Side-chain substitutions in a nanobody against an XRE family regulator

The target was an XRE family transcriptional regulator from Brevundimonas, possibly a single domain of it: MQAFPQLIAGALREEWGESPSARKAVGLITNANERAVRNWFDGRNGPSGENLVRLIQHSDAVLSAVLRASRRDQLLPAVALMRLKASLQMAIDSLDEAFPSR

The starting nanobody, numbered sequentially along the chain like the target, was: QVQLQESGGGLVQAGGSLRLSCAASGSSISNSVMGWYRQAPGKQRELVAHSFSGDKPNYADSVKGRFTISRDNAKNTVYLQMNSLKPEDTAVYYCNAIIKLASGEWSEYWGQGTQVTVSS

Modelled complex:
């Protein structure tokens, strides 16, 4: 298993990229300062537990990395199904807007 | 092409209120980090408030309790309600958006700014 900071850095880069805008977005989402966020992206430090929860709320990549590292891979299909359900609901909503009943 | 257009600035007496609007075009704000910044003459631009989906908004200490950020996703617009205005709030106010592009990259956009002047 990768060290925790490297695990999270990989997930952040997968979700957000490595640009200054990506780091700014993550800083605003977590209310963390720019140095802390840069250290997360560089794999030098991991986020606190509270900040990890906030990152999971906004990133399936971070959630998946944590599930794999926790040996809870059995939950990944459920995450995929929930994502599919959400996507299908968005498609249904779009159709309802285009073809209003009554 | 993402564009942000601020409106609602002006001159107001201390203790008064203003409501700023930021209309976005070229992308939805539903899944973006929206913020308001301000820059007084000779000073650095500073974050005033920011909002992101599902989370409690955040405010600079100097405006907590006086300013409220809100969104109307149907109008693709973000607002800043400014109450109990003080001369120290005099600045150009800028709308900011950080949005995930179709390429998968996150990109930052700014409006041109709107002047708020609070007279004593």
């Amino acid at each position: 298993m990768q060290a925790f900071p490297q695990l999270i850095a990989g997930a952040l880069r997968e979700e957000w990229g490595e640009s200054p805008s990506a780091r700014k977005a993550v800083g605003l989402i977590t209310n963390a300062n720019e140095r802390a966020v840069r250290n997360w992206f560089d794999g030098r430090n991991g986020p606190s537990g509270e900040n990890l929860v906030r990152l999971i709320q906004h990133s399936d990549a971070v959630l998946s990395a944590v599930l794999r590292a926790s040996r809870r891979d059995q939950l990944l299909p459920a995450v995929a199904l929930m994502r599919l359900k959400a996507s299908l609901q968005m498609a249904i909503d779009s159709l309802d807007e285009a073809f209003p009943s009554r | 092409q993402v564009q942000l257009q601020e409106s609602g600035g002006g001159l107001v007496q201390a203790g008064g209120s203003l409501r700023l609007s930021c209309a976005a075009s070229g992308s939805s704000i539903s899944n973006s980090v929206m913020g308001w910044y301000r820059q007084a003459p000779g000073k650095q631009r500073e974050l005033v408030a920011h909002s992101f989906s599902g989370d409690k908004p955040n405010y600079a200490d100097s405006v907590k309790g006086r300013f409220t950020i809100s969104r109307d996703n149907a109008k693709n617009t973000v607002y800043l309600q400014m109450n109990s205005l003080k001369p120290e709030d005099t600045a150009v106010y800028y709308c900011n958006a950080i949005i995930k592009l179709a390429s998968g990259e996150w990109s930052e956009y700014w409006g041109q700014g709107t002047q708020v002047t609070v007279s004593s």

All structures and binding outcomes described here came from computation, and none was measured.

The first mutant changed phenylalanine 52 to leucine in CDR2, and the target was predicted to find it an essentially unchanged partner. Phe52 had packed against the target's Ile29, and leucine kept that contact while also reaching His58. An aromatic ring therefore seemed unnecessary here. The starting design remained the current lead.

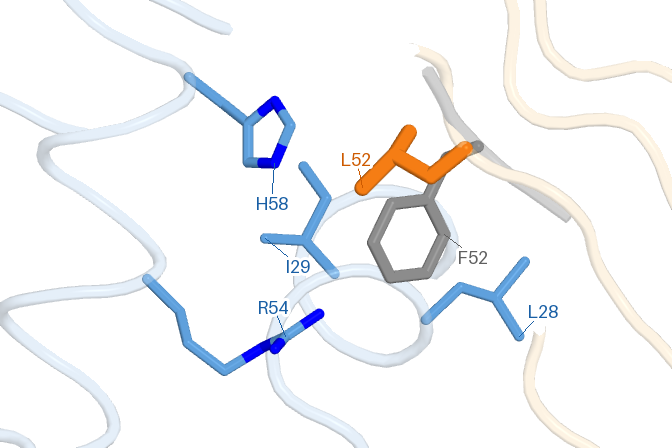
Phenylalanine 52 to leucine near target Leu28, Ile29, Arg54 and His58, with the old side chain gray, the new one orange and target residues blue. Each close-up shows one of several predicted models, with close polar atoms joined by dashes; a bond that most other predictions lack is treated as absent in the text.

A mutant combining histidine 50 to glutamine with serine 107 to threonine was a weaker predicted binder than the current lead. His50 had packed on the target's Leu28 and hydrogen-bonded to its backbone, whereas Ser107 only grazed target Ser21. The mutant could not be placed reliably on the target. Losing histidine was the likelier cause, but the substitutions were not tested separately.

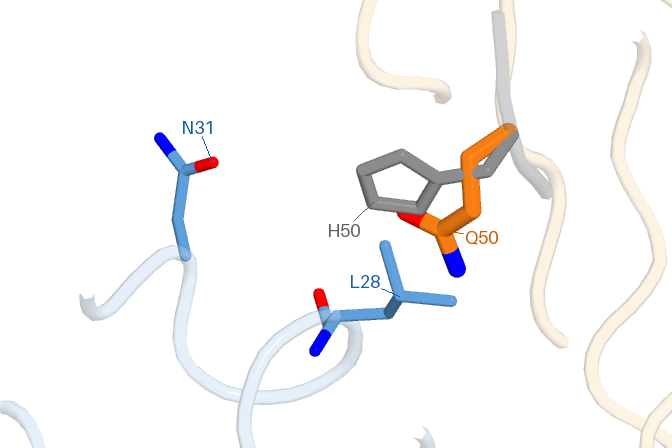
Histidine 50 to glutamine near target Leu28 and Asn31, with the mutant overlaid on the earlier design's pose.

Swapping tryptophan 106 to glycine in CDR3 impaired predicted binding. The indole ring had rested against the target's Trp16, and without it no dependable binding arrangement emerged. Glycine removes the side chain and makes the backbone more flexible, and either effect could have contributed.

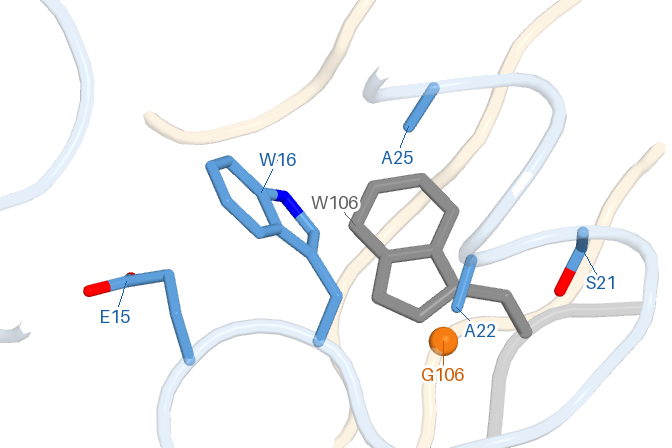
Tryptophan 106 to glycine beside target Glu15, Trp16, Ser21, Ala22 and Ala25.

The lysine 100 to tyrosine mutant, modelled with the target, also appeared to bind more weakly. Lys100 had formed a salt bridge with the target's Glu15, which a neutral tyrosine cannot reproduce. The mutant's position on the target was uncertain, but the result suggested that the positive charge mattered.

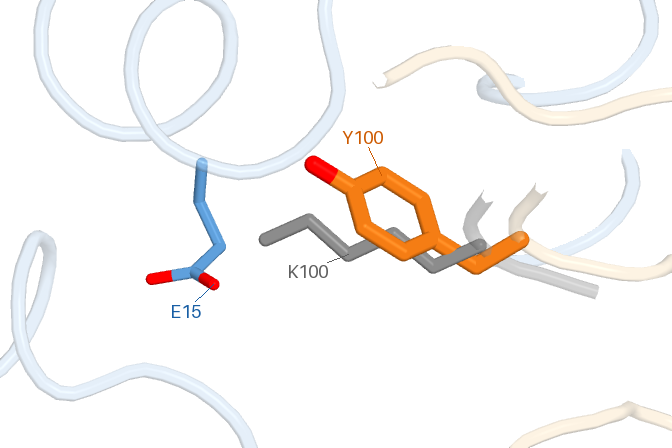
Lysine 100 to tyrosine beside target Glu15.

Phenylalanine 52 to methionine, compared with the current lead, gave a tie in predicted binding. Like leucine, methionine preserved the packing on target Ile29 and added contact with His58. The site seemed to accept hydrophobic side chains of different shapes, and Phe52 was retained.

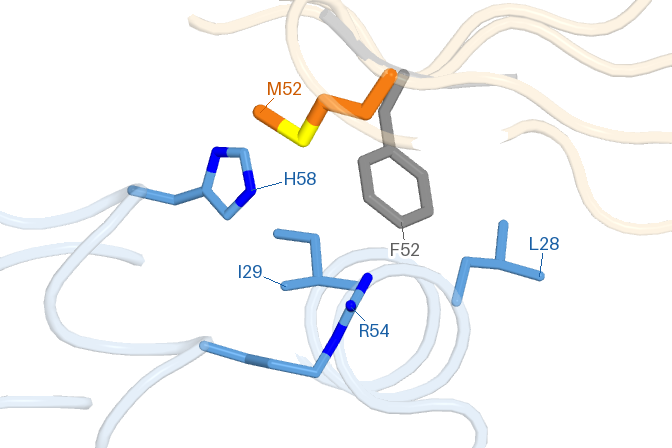
Phenylalanine 52 to methionine among target Leu28, Ile29, Arg54 and His58.

With phenylalanine 52 to methionine and glutamate 105 to glutamine together, the target was expected to be bound about as well as by the current lead. Met52 again lay against target Ile29 and His58. Neither side chain at binder position 105 made lasting contact, which probably explained why removing its charge made little difference.

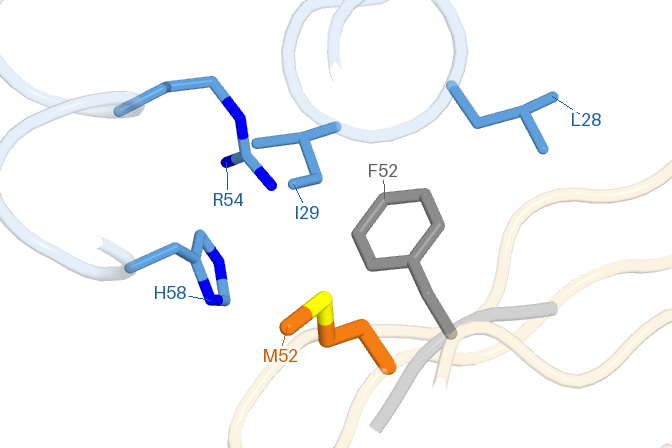
Phenylalanine 52 to methionine in the double mutant, with target Leu28, Ile29, Arg54 and His58.

Engineering asparagine 58 to arginine into CDR2 left the nanobody a similar partner in the predictions. Asparagine had only brushed the target's Asn31. Arginine packed against it and hydrogen-bonded to the backbone of target Leu28 and Ile29, but also came close to the target's Arg54. Repulsion between these positive charges may have offset the new bonds, and the substitution was not adopted.

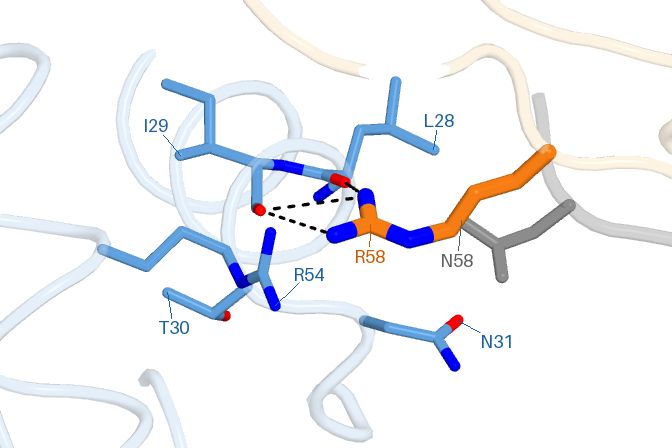
Asparagine 58 to arginine near target Leu28, Ile29, Thr30, Asn31 and Arg54.

The mutant carrying serine 30 to arginine and serine 107 to alanine was a stronger predicted binder than the current lead. Ser30, in CDR1, had made no stable contact, but arginine packed on the target's Gln89 and formed a salt bridge with Asp93. Position 107 still only skimmed target Ser21, and binder His50 lost its hydrogen bond to the backbone of target Leu28. The salt bridge was a plausible source of the gain, although neither substitution was isolated. Both were carried forward in the new lead.

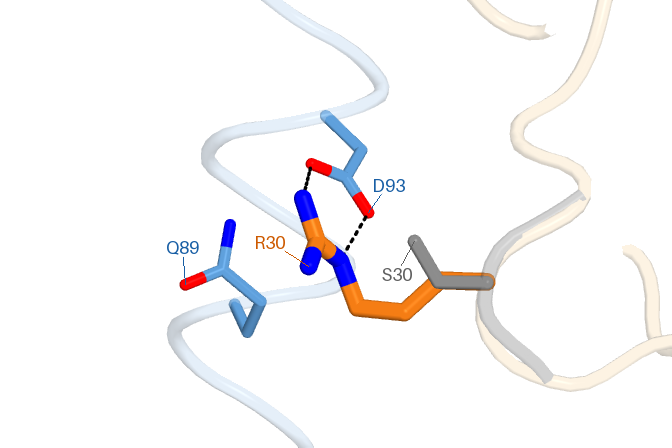
Serine 30 to arginine beside target Gln89 and Asp93, with the old binder overlaid on the new pose.

Introducing serine 53 to asparagine and aspartate 55 to leucine reduced predicted binding. Ser53 had scarcely met the target's His58, and Asn53 made a backbone hydrogen bond to it, while binder His50 regained its bond to target Leu28. Leu55, however, kept only the packing on His58, losing aspartate's hydrogen bond to that residue and its salt bridge with target Arg54. These polar losses may have outweighed the gains, though the pair of substitutions could not be disentangled.

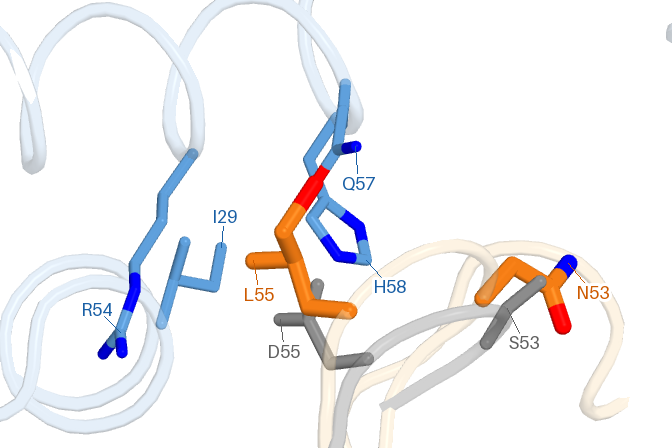
Aspartate 55 to leucine and serine 53 to asparagine near target Ile29, Arg54, Gln57 and His58.

Modelled in the complex, the tryptophan 106 to leucine mutant looked like a weaker binder. Leucine kept tryptophan's contacts with target Trp16 and Ala22 and added Ser21, which binder Ile98 ceased to pack against. The contacts alone did not explain the decline. Taken with the glycine result, it suggested a preference for a broad aromatic surface beside Trp16.

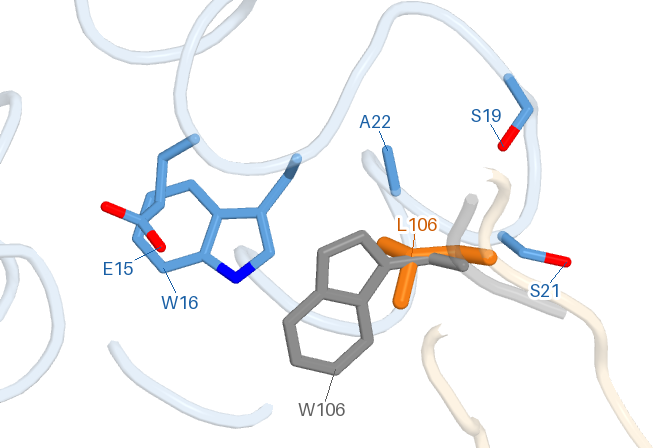
Tryptophan 106 to leucine beside target Glu15, Trp16, Ser19, Ser21 and Ala22.

Glycine 54 to arginine came out level with the current lead in predicted binding. Neither residue engaged the target consistently, so the added charge apparently had nothing to act on. The binder kept Gly54.

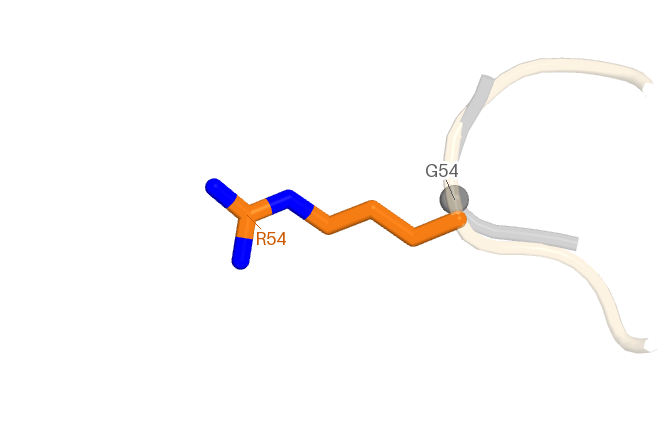
Glycine 54 to arginine, with no target residue near enough to be drawn.

Following asparagine 31 to phenylalanine in CDR1, the target was predicted to be bound better than by the current lead. The binder's Asn31 had made only glancing contact with target Met90. Phenylalanine packed against both Ala86 and Met90, and binder Ser28 also settled against Met90. A nonpolar ring probably covered this hydrophobic stretch of helix better than a small amide could. This mutant became the current lead.

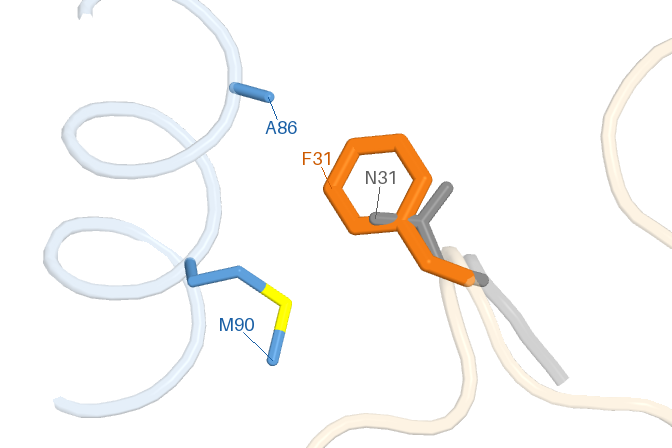
Asparagine 31 to phenylalanine against target Ala86 and Met90.

When glutamate 108 to serine was built into CDR3, the target was predicted to find the nanobody a looser partner. The backbone hydrogen bond to target Ser21 survived, but the packing and salt bridge with Lys24 disappeared. Serine is short and uncharged, so the result suggested that Lys24 needed an acidic partner long enough to reach it.

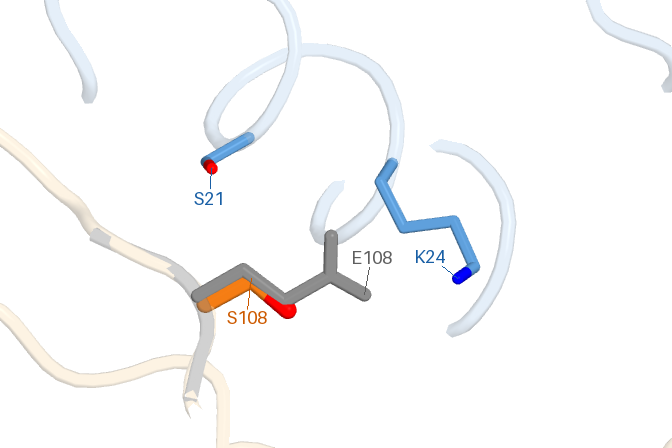
Glutamate 108 to serine near target Ser21 and Lys24.

The binder with valine 33 to isoleucine surpassed the current lead in predicted binding. Valine had packed on target Ala25, Leu28 and Ile29. Isoleucine kept Ala25 and Ile29, binder Phe52 took up the contact with Leu28, and binder Ile98 lost its packing on target Ser21. The extra carbon may have improved the fit of this hydrophobic cluster, though the contacts did not establish that. Ile33 was carried forward in the new lead.

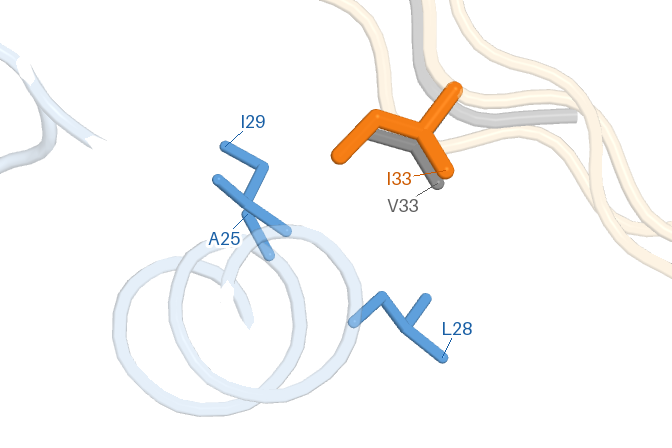
Valine 33 to isoleucine against target Ala25, Leu28 and Ile29.

Placed in the current lead, lysine 100 to leucine severely impaired predicted binding. Leucine packed on target Met90 and removed a positive charge from near target Arg83, but gave up the salt bridge with Glu15. Binder Ser28 and Phe52 also lost their packing on target Met90 and Leu28, respectively. As with tyrosine, an uncharged side chain seemed unable to replace the pairing with Glu15.

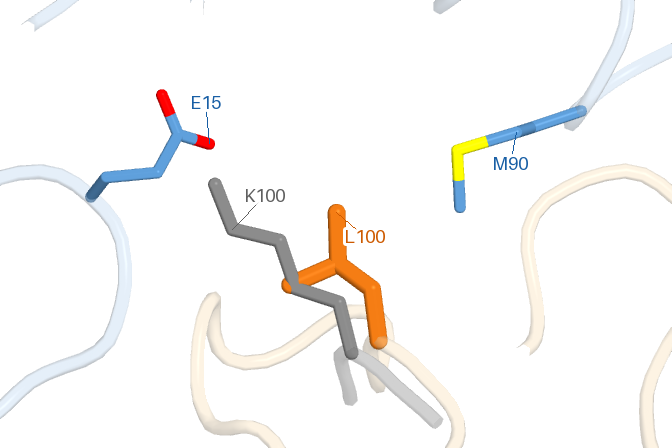
Lysine 100 to leucine near target Glu15 and Met90.

The isoleucine 98 to threonine mutant appeared to be a far weaker binder in the model. Ile98 had packed against target Lys24 and Ala25, whereas threonine only brushed Ser21 and Ala25, and binder Phe52 lost contact with target Leu28. The smaller, more polar side chain probably left a gap against the helix that loosened the surrounding packing.

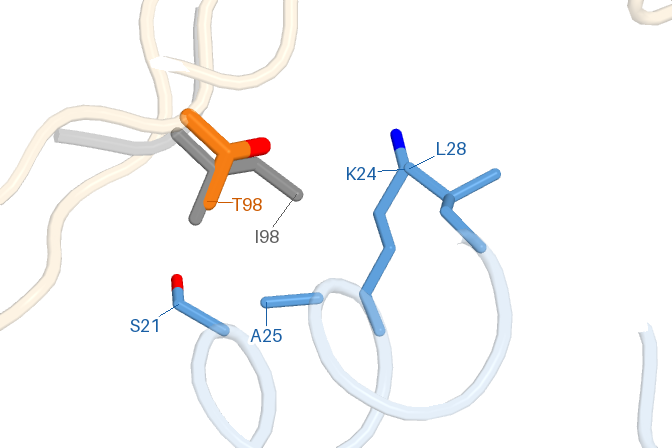
Isoleucine 98 to threonine beside target Ser21, Lys24, Ala25 and Leu28.

Between alanine 107 to proline and the current lead, predicted binding favored neither. Both residues touched target Ser21 only lightly. Binder Trp106 gained a backbone hydrogen bond to Ser21, while Ser28, Phe52 and Asp55 lost their respective interactions with target Met90, Leu28 and Arg54. It was unclear why these losses cost so little. Ala107 was retained.

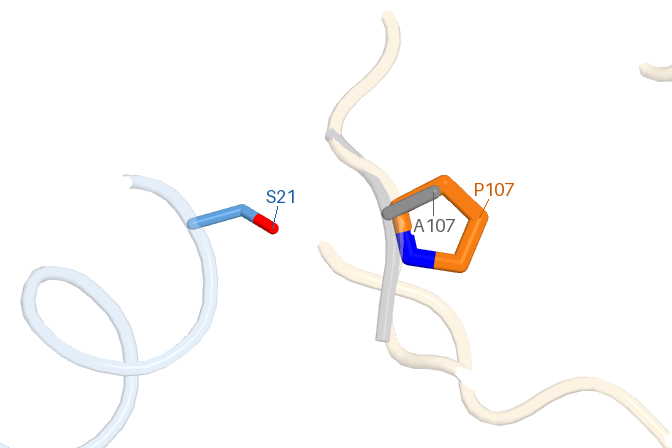
Alanine 107 to proline beside target Ser21.

After phenylalanine 31 to tyrosine, the target was expected to be held about as well as before. Both rings packed on target Ala86 and Met90, and the hydroxyl group found no new partner. The ring seemed to be what counted, and Phe31 stayed.

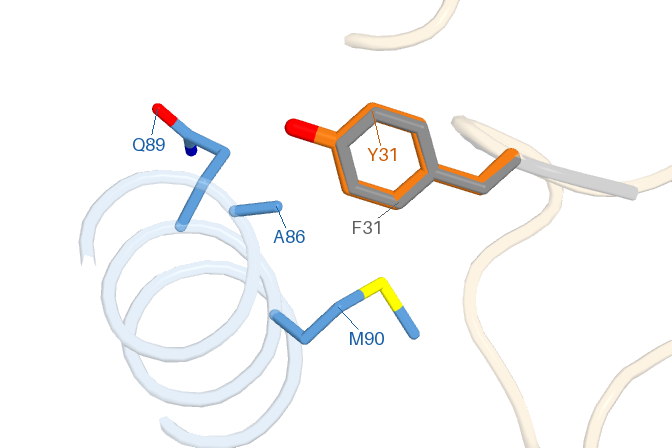
Phenylalanine 31 to tyrosine near target Ala86, Gln89 and Met90.

Asparagine 58 to arginine, now engineered into the current lead, made the nanobody a tighter predicted partner. Asn58 had no persistent contact in this background, while arginine packed on target Asn31 and hydrogen-bonded to the backbone of Leu28. The close approach to target Arg54 seen earlier was absent, which may explain why a previously neutral substitution now helped. It was kept.

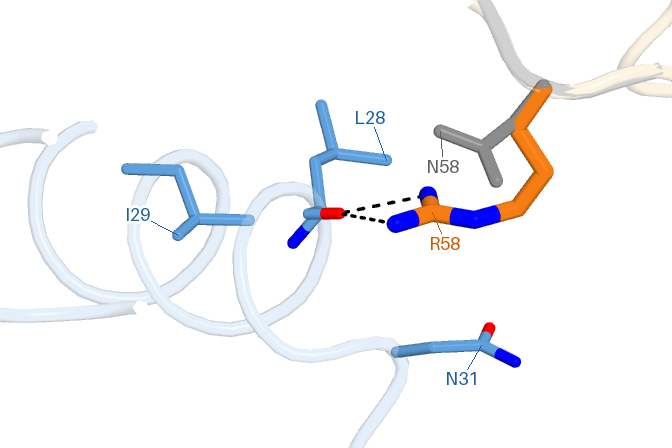
Asparagine 58 to arginine beside target Leu28, Ile29 and Asn31.

This mutant was the best design overall, carrying Arg30, Phe31, Ile33, Arg58 and Ala107. Its predicted binding was far better than that of the starting nanobody, although confidence in the modelled interface was only moderate.

Its sequence was: QVQLQESGGGLVQAGGSLRLSCAASGSSIRFSIMGWYRQAPGKQRELVAHSFSGDKPRYADSVKGRFTISRDNAKNTVYLQMNSLKPEDTAVYYCNAIIKLASGEWAEYWGQGTQVTVSS

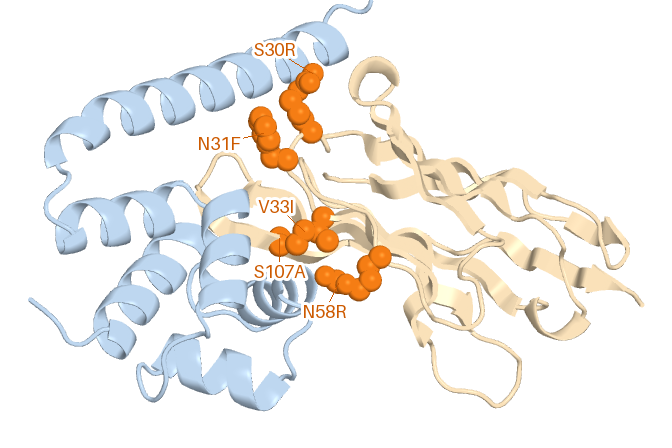
The final complex, with the target pale blue, the binder pale orange and side chains that differ from the start as orange spheres.

The predictions favored a hydrophobic center, with binder Ile33 and Ile98 against the target helix bearing Lys24, Ala25 and Ile29, and a nonpolar residue at position 52. Aromatic side chains suited the flanks: Trp106 against target Trp16, and phenylalanine or tyrosine at position 31 against Ala86 and Met90.

Around this packing, they favored complementary charges, most clearly binder Lys100 with target Glu15 and Glu108 with Lys24. Arg30 with target Asp93, Asp55 with target Arg54 and His58, and His50 on target Leu28 also appeared useful, though each was changed only alongside another position. Binder Arg58 helped when it reached the Leu28 backbone without crowding target Arg54, while positions 54, 105 and 107 seemed to offer little. The changes to avoid were shrinking Ile98 or Trp106 and replacing Lys100 or Glu108 with uncharged residues, even where the replacement made a new contact.